# Minibinder variants against a Magasanikbacteria peptidase domain protein

The target is a peptidase S24/S26A/S26B/S26C domain-containing protein from Candidatus Magasanikbacteria.

Target sequence: MNREIQKAKIATLFLVYIGLFKRNMVIGDSMDPLLHDGDIVFSKKTLDLQIGDIVIARHPFRKKEIVKQIVKIVGNSLELRGLNKNESEDSGTFGSISKKDVLRVIVAKKYKI

Starting binder: DEEDEELIEEQADQLEFIIEELEERGVDPKTIEGLKAFEENLPFASKRERLAFHAYLLKLLLEVDKNQ

This is the structural model for those sequences.
Amino acid sequence: MNREIQKAKIATLFLVYIGLFKRNMVIGDSMDPLLHDGDIVFSKKTLDLQIGDIVIARHPFRKKEIVKQIVKIVGNSLELRGLNKNESEDSGTFGSISKKDVLRVIVAKKYKI
Amino acid sequence: DEEDEELIEEQADQLEFIIEELEERGVDPKTIEGLKAFEENLPFASKRERLAFHAYLLKLLLEVDKNQ
Repeated sequence: MNREIQKAKIATLFLVYIGLFKRNMVIGDSMDPLLHDGDIVFSKKTLDLQIGDIVIARHPFRKKEIVKQIVKIVGNSLELRGLNKNESEDSGTFGSISKKDVLRVIVAKKYKI
Repeated sequence: DEEDEELIEEQADQLEFIIEELEERGVDPKTIEGLKAFEENLPFASKRERLAFHAYLLKLLLEVDKNQ
């Protein structure tokens, strides 16, 4: 799936300041080349999840957050995949996850001017 | 409680981040100095002053976006 994350506007930072968006740093390379380790991303909670969304989710078996793409939705269950085929921890490893474990959807990332 | 302190600390970090982003984009140094001065005085600001600052900050950020 060919997806480009939108460039964050400066005004996006106001939305973070008032608590509507959240700023996070990406850890790991599972979304390479779309997102790299150390990238700054901006996210929001959402009521609606769609195939192709890049999400921050709770790992089903570990106390950590993960960044993956939704590739399948069946009822309340999601399948997540990374873009980097050399990175292996996703739904092929830990199975489907519940929609309730999706914390936020990434909506933009910081680009250098 | 701890969540409230973490939220307050996160908001202060976000304002400092905004100031750094504006500096990188070459925003007028006097404007940057004004933002830093307000940040330092934030604990002593009245509710009216805080509301005015938030409106000013939003307007500033929107104007910077228009000039890109």

Every structure and outcome here is a computed view of the interface, not a laboratory measurement.

## The binder's first and third helices

The L15M+E21Y variant's predicted engagement with the target fades sharply, and the starting design stays. In that design, binder Leu15 rests against target Tyr17, while binder Glu21 lies along target Leu13 and forms a salt bridge with target Lys110. The variant cannot be placed reliably on the target. Tyrosine has no negative charge to offer the lysine, a plausible cost, but the effects of the two changes cannot be separated.

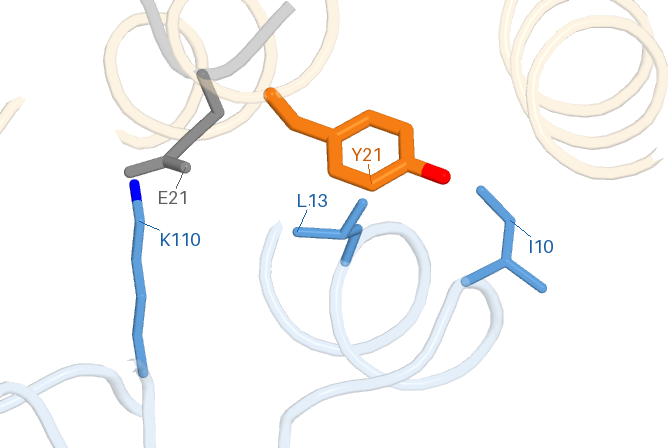
E21Y near target Ile10, Leu13 and Lys110, with the old side chain in gray, the new one in orange and target residues in blue. The close-ups each come from a single predicted structure, whose polar contacts are dashed; the description keeps to bonds found in a majority of the models.

The L57T variant's predicted affinity drops steeply, so the starting design remains the best so far. Binder Leu57, in helix 3, sits against the ring of target Phe14, and with threonine there no dependable binding arrangement emerges. Threonine is shorter, partly polar and less suited to a helix, so it may weaken both the hydrophobic contact and the helix that presents it.

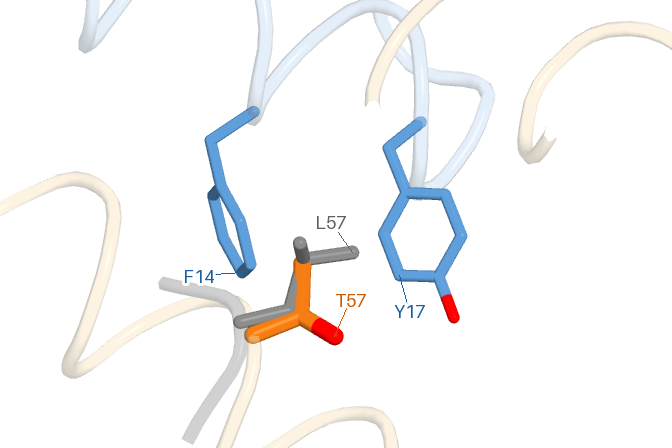
L57T beside target Phe14 and Tyr17.

Taken alone, R25Y is predicted to bind less tightly than the best design so far and is dropped. Binder Arg25, in helix 1, leans on target Ile10 and Ile113, whereas tyrosine makes no lasting contact. Binder Phe17 gains target Phe42 and binder Leu61 gains target Leu13, but binder Gln11 loses its hydrogen bond to the backbone of target Tyr17. Arginine's long, flexible chain may reach the isoleucines more easily than a rigid ring can.

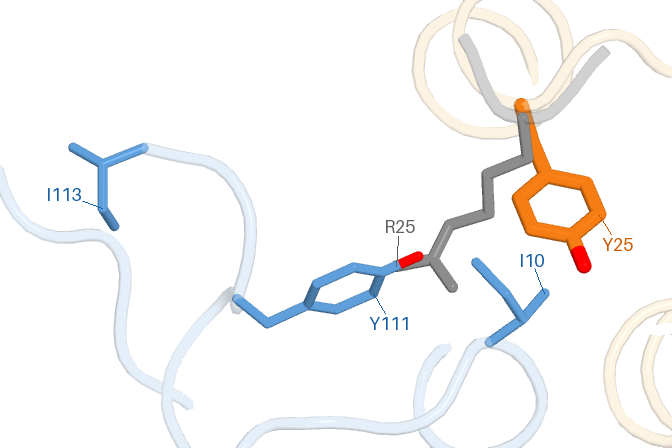
R25Y with target Ile10, Tyr111 and Ile113.

## Around the target's Tyr17 and Arg23

The Q14E+Q68N variant's modelled engagement intensifies, and it becomes the best design so far. Binder Gln14, in helix 1, touches target Val16 and Tyr17 and hydrogen-bonds to target Arg23. Glutamate keeps the same neighbors and turns that bond into a salt bridge. At the binder's tail, Gln68 only grazes target Ile10, and asparagine makes no persistent contact. Binder Gln11 again loses its backbone hydrogen bond. The new charge pair is the likelier source of the gain, though neither change is tested alone.

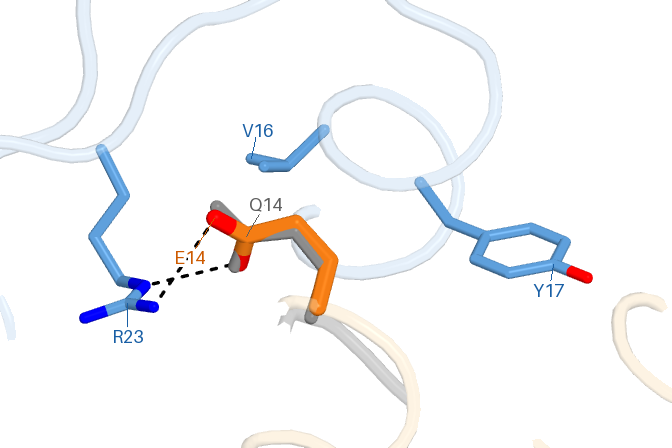
Q14E among target Val16, Tyr17 and Arg23.

The D4E variant's predicted affinity is about unchanged, and the change is not kept. Near the start of binder helix 1, neither aspartate nor glutamate holds a contact with the target. Lengthening an acidic side chain outside the interface presumably alters little.

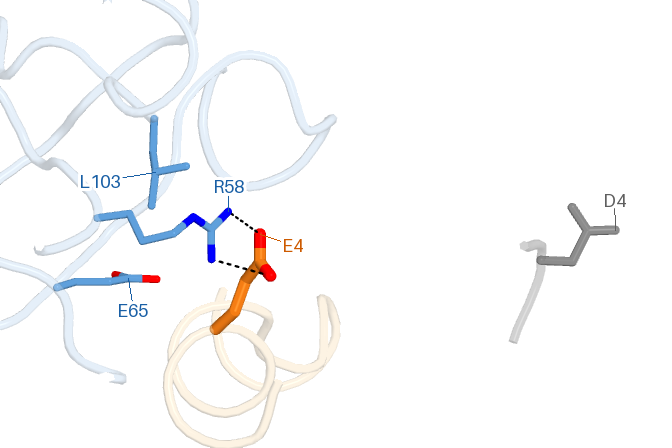
D4E with target Arg58, Glu65 and Leu103, the old binder overlaid on the new pose.

On its own, H54I is expected to bind more tightly than the best design so far, and it is carried forward. Binder His54, in helix 3, meets target Phe14 and Tyr17; isoleucine keeps both and also reaches target Ile18. A fully nonpolar side chain probably suits this hydrophobic face of the target helix better than a polar ring. Nearby, binder Ile18 takes up contact with target Tyr17 as binder Glu14 and Leu15 give it up, and binder Asp65 loses its hydrogen bond to the backbone of target Ala11.

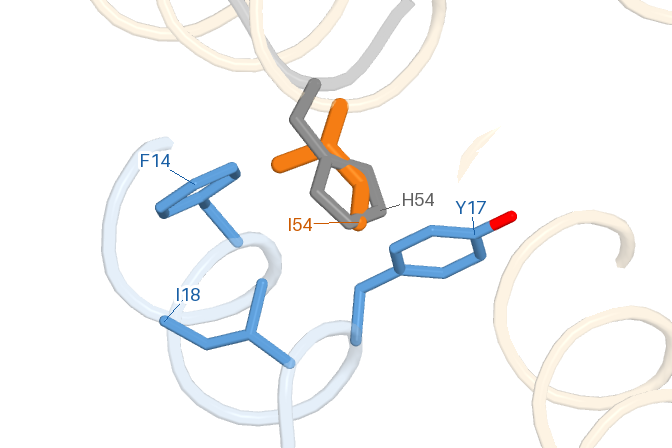
H54I beside target Phe14, Tyr17 and Ile18.

The F17I variant's computed engagement weakens greatly, and it is set aside. Binder Phe17, in helix 1, lies against target Leu13 and Arg23, while isoleucine keeps only the arginine. The binder settles differently: its Glu14 and Leu15 regain target Tyr17 and its Leu22 meets target Ile10, but its Glu21 no longer lies along target Lys110. The broad aromatic ring seems to span a space that a shorter, branched side chain cannot fill.

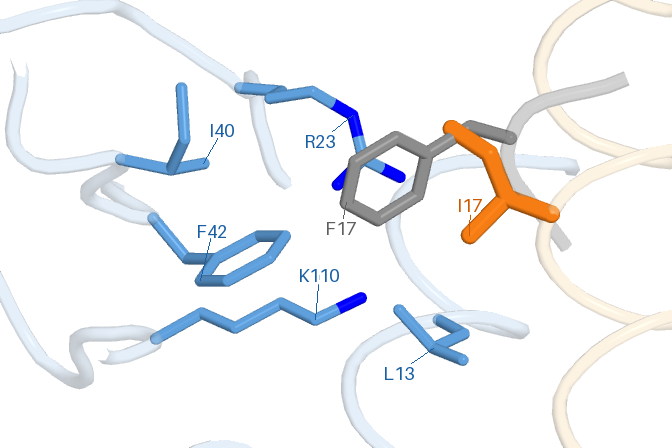
F17I with target Leu13, Arg23, Ile40, Phe42 and Lys110.

The F38K variant's predicted affinity decreases, so phenylalanine stays. Binder Phe38, in helix 2, only brushes target Tyr17, and lysine has no stable partner on the target. Binder Glu14 and Leu15 regain target Tyr17 and binder Glu24 pairs with target Lys110, but binder Ile54 loses target Tyr17 and Ile18. The phenylalanine may matter indirectly, by supporting the binder's hydrophobic core and the position of helix 3.

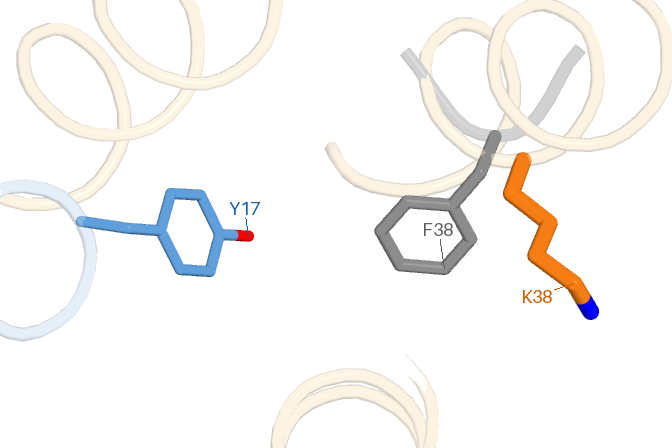
F38K near target Tyr17.

By itself, Q11R may well bind less tightly than the best design so far, according to the prediction, and is not kept. Binder Gln11, in helix 1, rests on target Tyr17. Arginine does too, and adds a hydrogen bond to its backbone, while binder Glu14 and Leu15 also return to that tyrosine. These contacts do not explain the decline. Added positive charge facing a lysine-rich target is one possible cause.

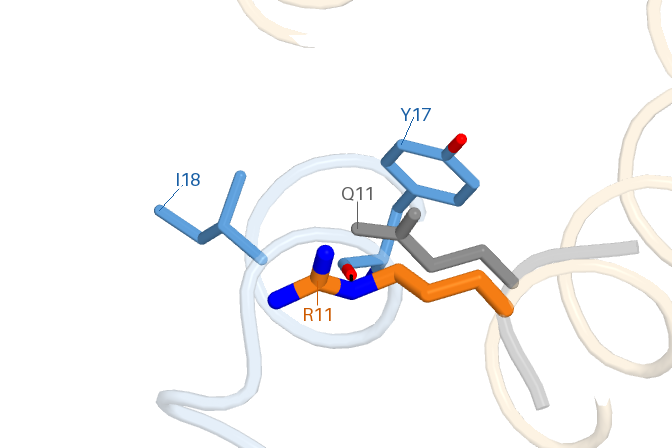
Q11R beside target Tyr17 and Ile18.

## The target's Phe14 and Arg23, and the binder's tail

The L58V variant's predicted engagement fades, and the best design so far stands. At this position in binder helix 3, leucine and valine both touch target Phe14, so the contacts give no clear reason. Valine branches close to the backbone and may sit less comfortably in the helix.

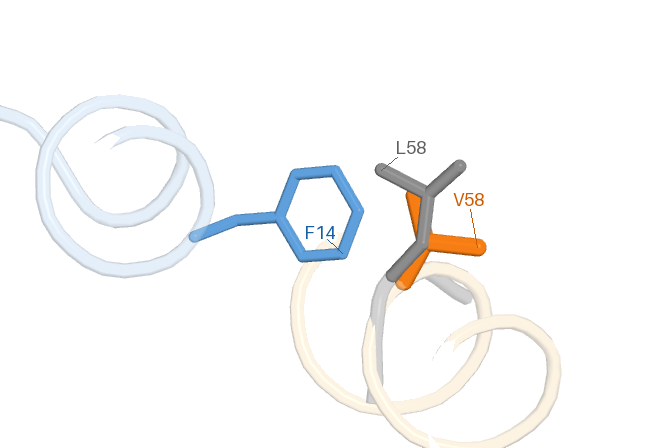
L58V next to target Phe14.

The E14W variant's modelled affinity falls heavily, and the change is discarded. Binder Glu14 touches target Val16 and forms the salt bridge with target Arg23; with tryptophan, the model finds no convincing way to seat the binder. A large neutral ring removes the charge pair and probably crowds the site as well.

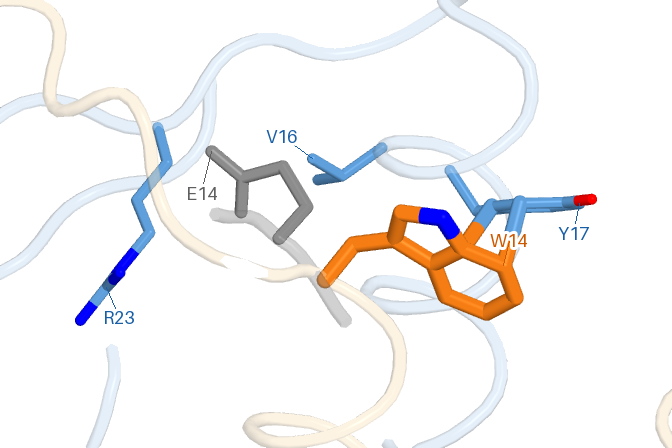
E14W among target Val16, Tyr17 and Arg23.

Taken alone, N68W is predicted to bind about as tightly as the best design so far and is not adopted. The binder's terminal Asn68 skims target Ile10, while tryptophan makes a real contact there. However, binder Arg25 leaves that isoleucine and ends up near target Lys7, a like charge. The gain and the loss may simply cancel.

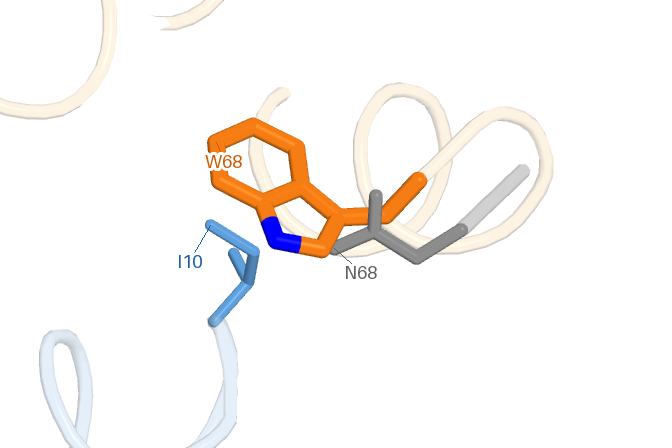
N68W beside target Ile10.

The E14W+L42W variant's computed engagement drops sharply, and neither change is kept. Besides replacing binder Glu14, the partner of target Arg23, it enlarges binder Leu42, a helix 2 residue only marginally in touch with target Tyr17. The complex has no well-defined arrangement. E14W does the same alone, so little can be learned about L42W.

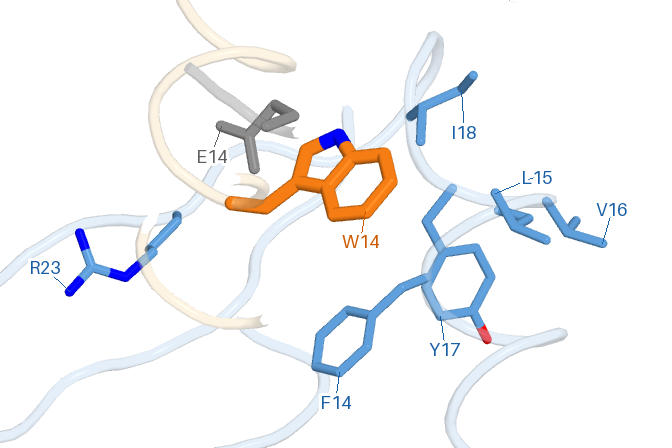
E14W with target Phe14, Leu15, Val16, Tyr17, Ile18 and Arg23.

The E14S+L15K variant's predicted affinity decreases, and it is dropped. Serine at binder position 14 still touches and hydrogen-bonds to target Arg23, but lacks glutamate's salt bridge and its contact with target Val16. Binder Lys15 lies against target Tyr17, which Leu15 hardly reaches. The binder also moves: its Leu7 forms a backbone hydrogen bond with target Ile27, and its Ile8 meets target Asn24 and Ile56. Meanwhile, binder Gln11, Phe17 and Glu21 lose their packing against target Tyr17, Leu13 and Lys110, respectively. The new contacts apparently do not make up for the old, though either change could be responsible.

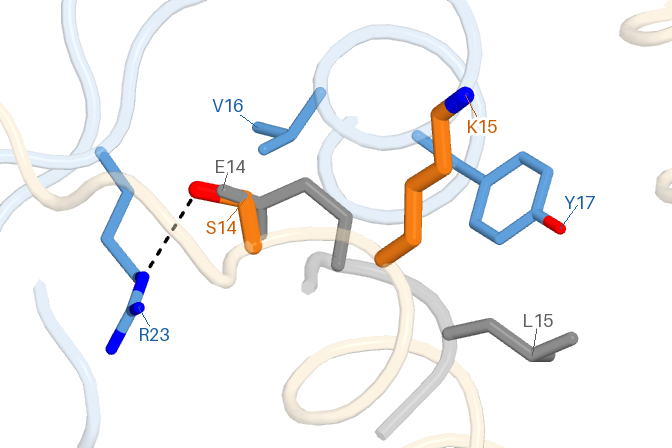
E14S+L15K near target Val16, Tyr17 and Arg23.

On its own, E14Y is expected to bind far less tightly than the best design so far, so glutamate stays. As with tryptophan, the binder has no reliable placement once a ring replaces the residue that meets target Val16 and Arg23. Tyrosine's hydroxyl seems a poor substitute for a compact carboxylate beside the arginine.

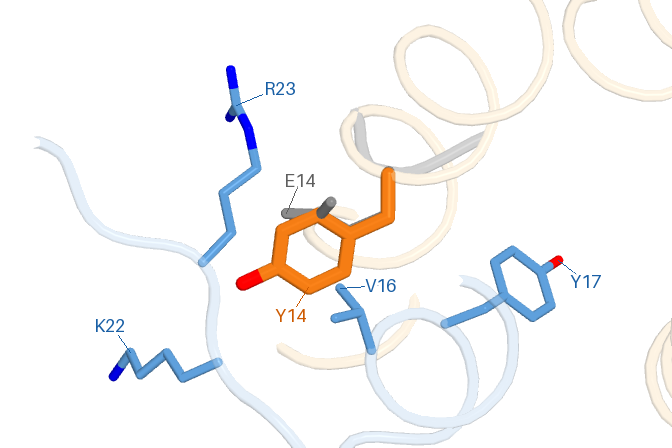
E14Y with target Val16, Tyr17, Lys22 and Arg23.

## Helix 3 opposite the target's Ile10 and Phe14

The L58M+D65F variant's predicted engagement weakens greatly, and both changes are left behind. Methionine at binder position 58 keeps leucine's contact with target Phe14. Binder Asp65 touches target Ile10 and hydrogen-bonds to its backbone, whereas phenylalanine contacts target Ile10 and Leu13 without that bond. Binder Glu14 regains target Tyr17, but binder Arg25 loses target Ile10 and binder Leu57 loses target Phe14. Aspartate may satisfy exposed backbone just ahead of the target helix, which a ring cannot do, though the methionine's share of the loss is unknown.

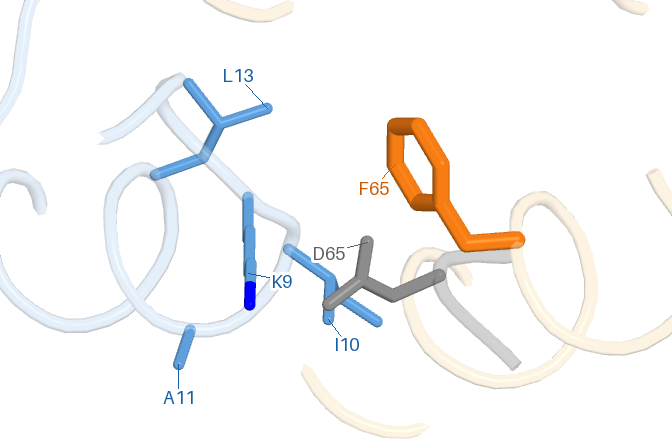
D65F with target Lys9, Ile10, Ala11 and Leu13.

The L61A variant's predicted affinity increases, making it the best design so far. Binder Leu61 meets target Ile10 and Phe14, and alanine keeps only the isoleucine. Binder Glu21 now reaches target Ile10 and stops lying along target Lys110, though their salt bridge persists. Target Tyr17 trades binder Ile18 and Ile54 for binder Glu14 and Leu15. Leucine may have been too bulky here, with alanine, which also favors helices, letting the surfaces fit more closely.

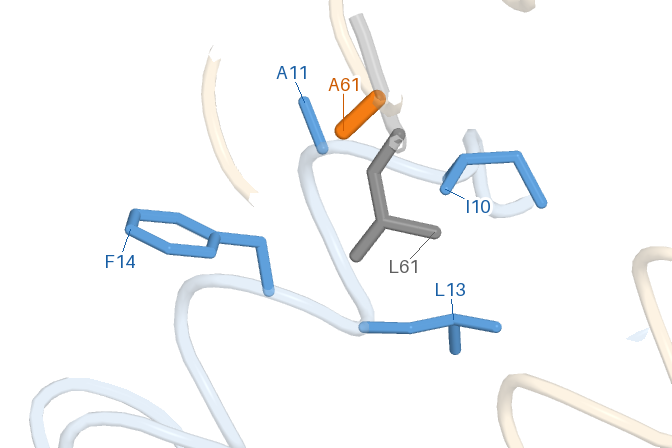
L61A among target Ile10, Ala11, Leu13 and Phe14.

Taken alone, L58G is modelled to bind about as tightly as the best design so far, and leucine is retained. Glycine gives up nearly all of binder Leu58's contact with target Phe14, while binder Ile54 regains target Tyr17. That contact thus looks dispensable, at least alongside Ala61. The earlier decline with valine may reflect its shape or the presence of Leu61, more than its smaller size.

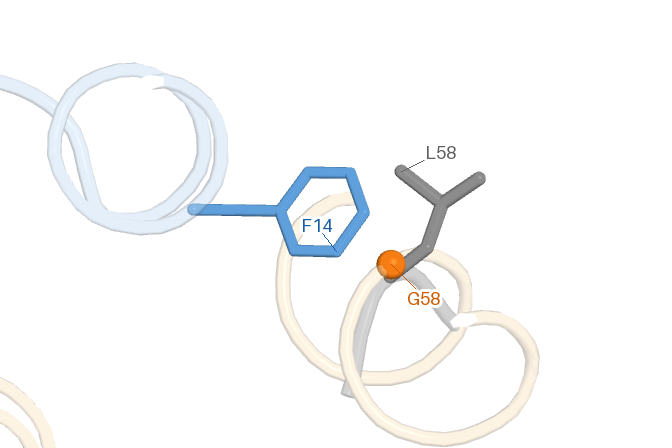
L58G next to target Phe14.

## The interface as a whole

The best design overall carries Q14E+H54I+L61A+Q68N. Its interface is confidently modelled, and it is predicted to bind far better than the starting design.

Final binder: DEEDEELIEEQADELEFIIEELEERGVDPKTIEGLKAFEENLPFASKRERLAFIAYLLKLALEVDKNN

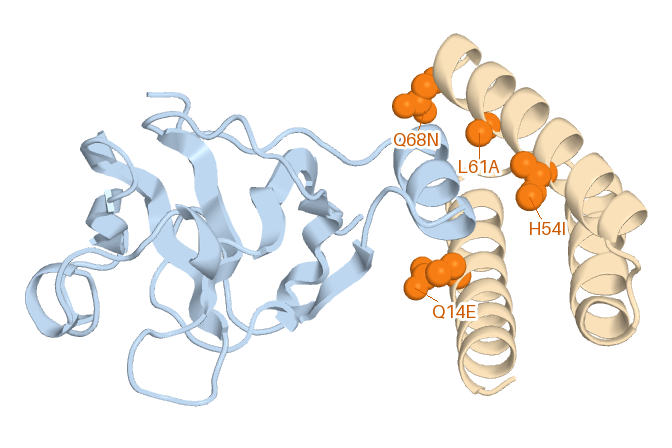
The whole final complex, with the target in pale blue, the binder in pale orange and side chains that differ from the start as orange spheres.

The predictions favor a binder that covers the target's hydrophobic stretch of Ile10, Leu13, Phe14, Tyr17 and Ile18 with well-fitted nonpolar side chains. On binder helix 3, that means isoleucine at 54, leucine at 57 and a small alanine at 61. On helix 1, it means an aromatic ring at 17, which in the final design meets target Leu13, Arg23, Ile40 and Phe42. Binder Phe38 appears to help from behind the interface.

Around this patch, they favor matched polar groups. Glutamate at binder position 14 pairs with target Arg23, and binder Glu21 and Glu24 pair with target Lys110. Binder Asp65 hydrogen-bonds to the backbone of target Ile10 and Ala11, and binder Arg25 to that of target Ala8. The support for positions 21 and 65 comes only from contacts and paired changes, and position 24 is never varied. Binder positions 4 and 68 tolerate the changes tried, and 58 tolerates glycine alongside Ala61.

The predictions argue against aromatic rings at binder positions 14 and 25, positive charge at 11 and 38, isoleucine at 17, threonine at 57 and valine at 58. Extra bulk or an extra hydrogen bond is not enough in itself: this target appears to want side chains that fit without displacing the contacts around them.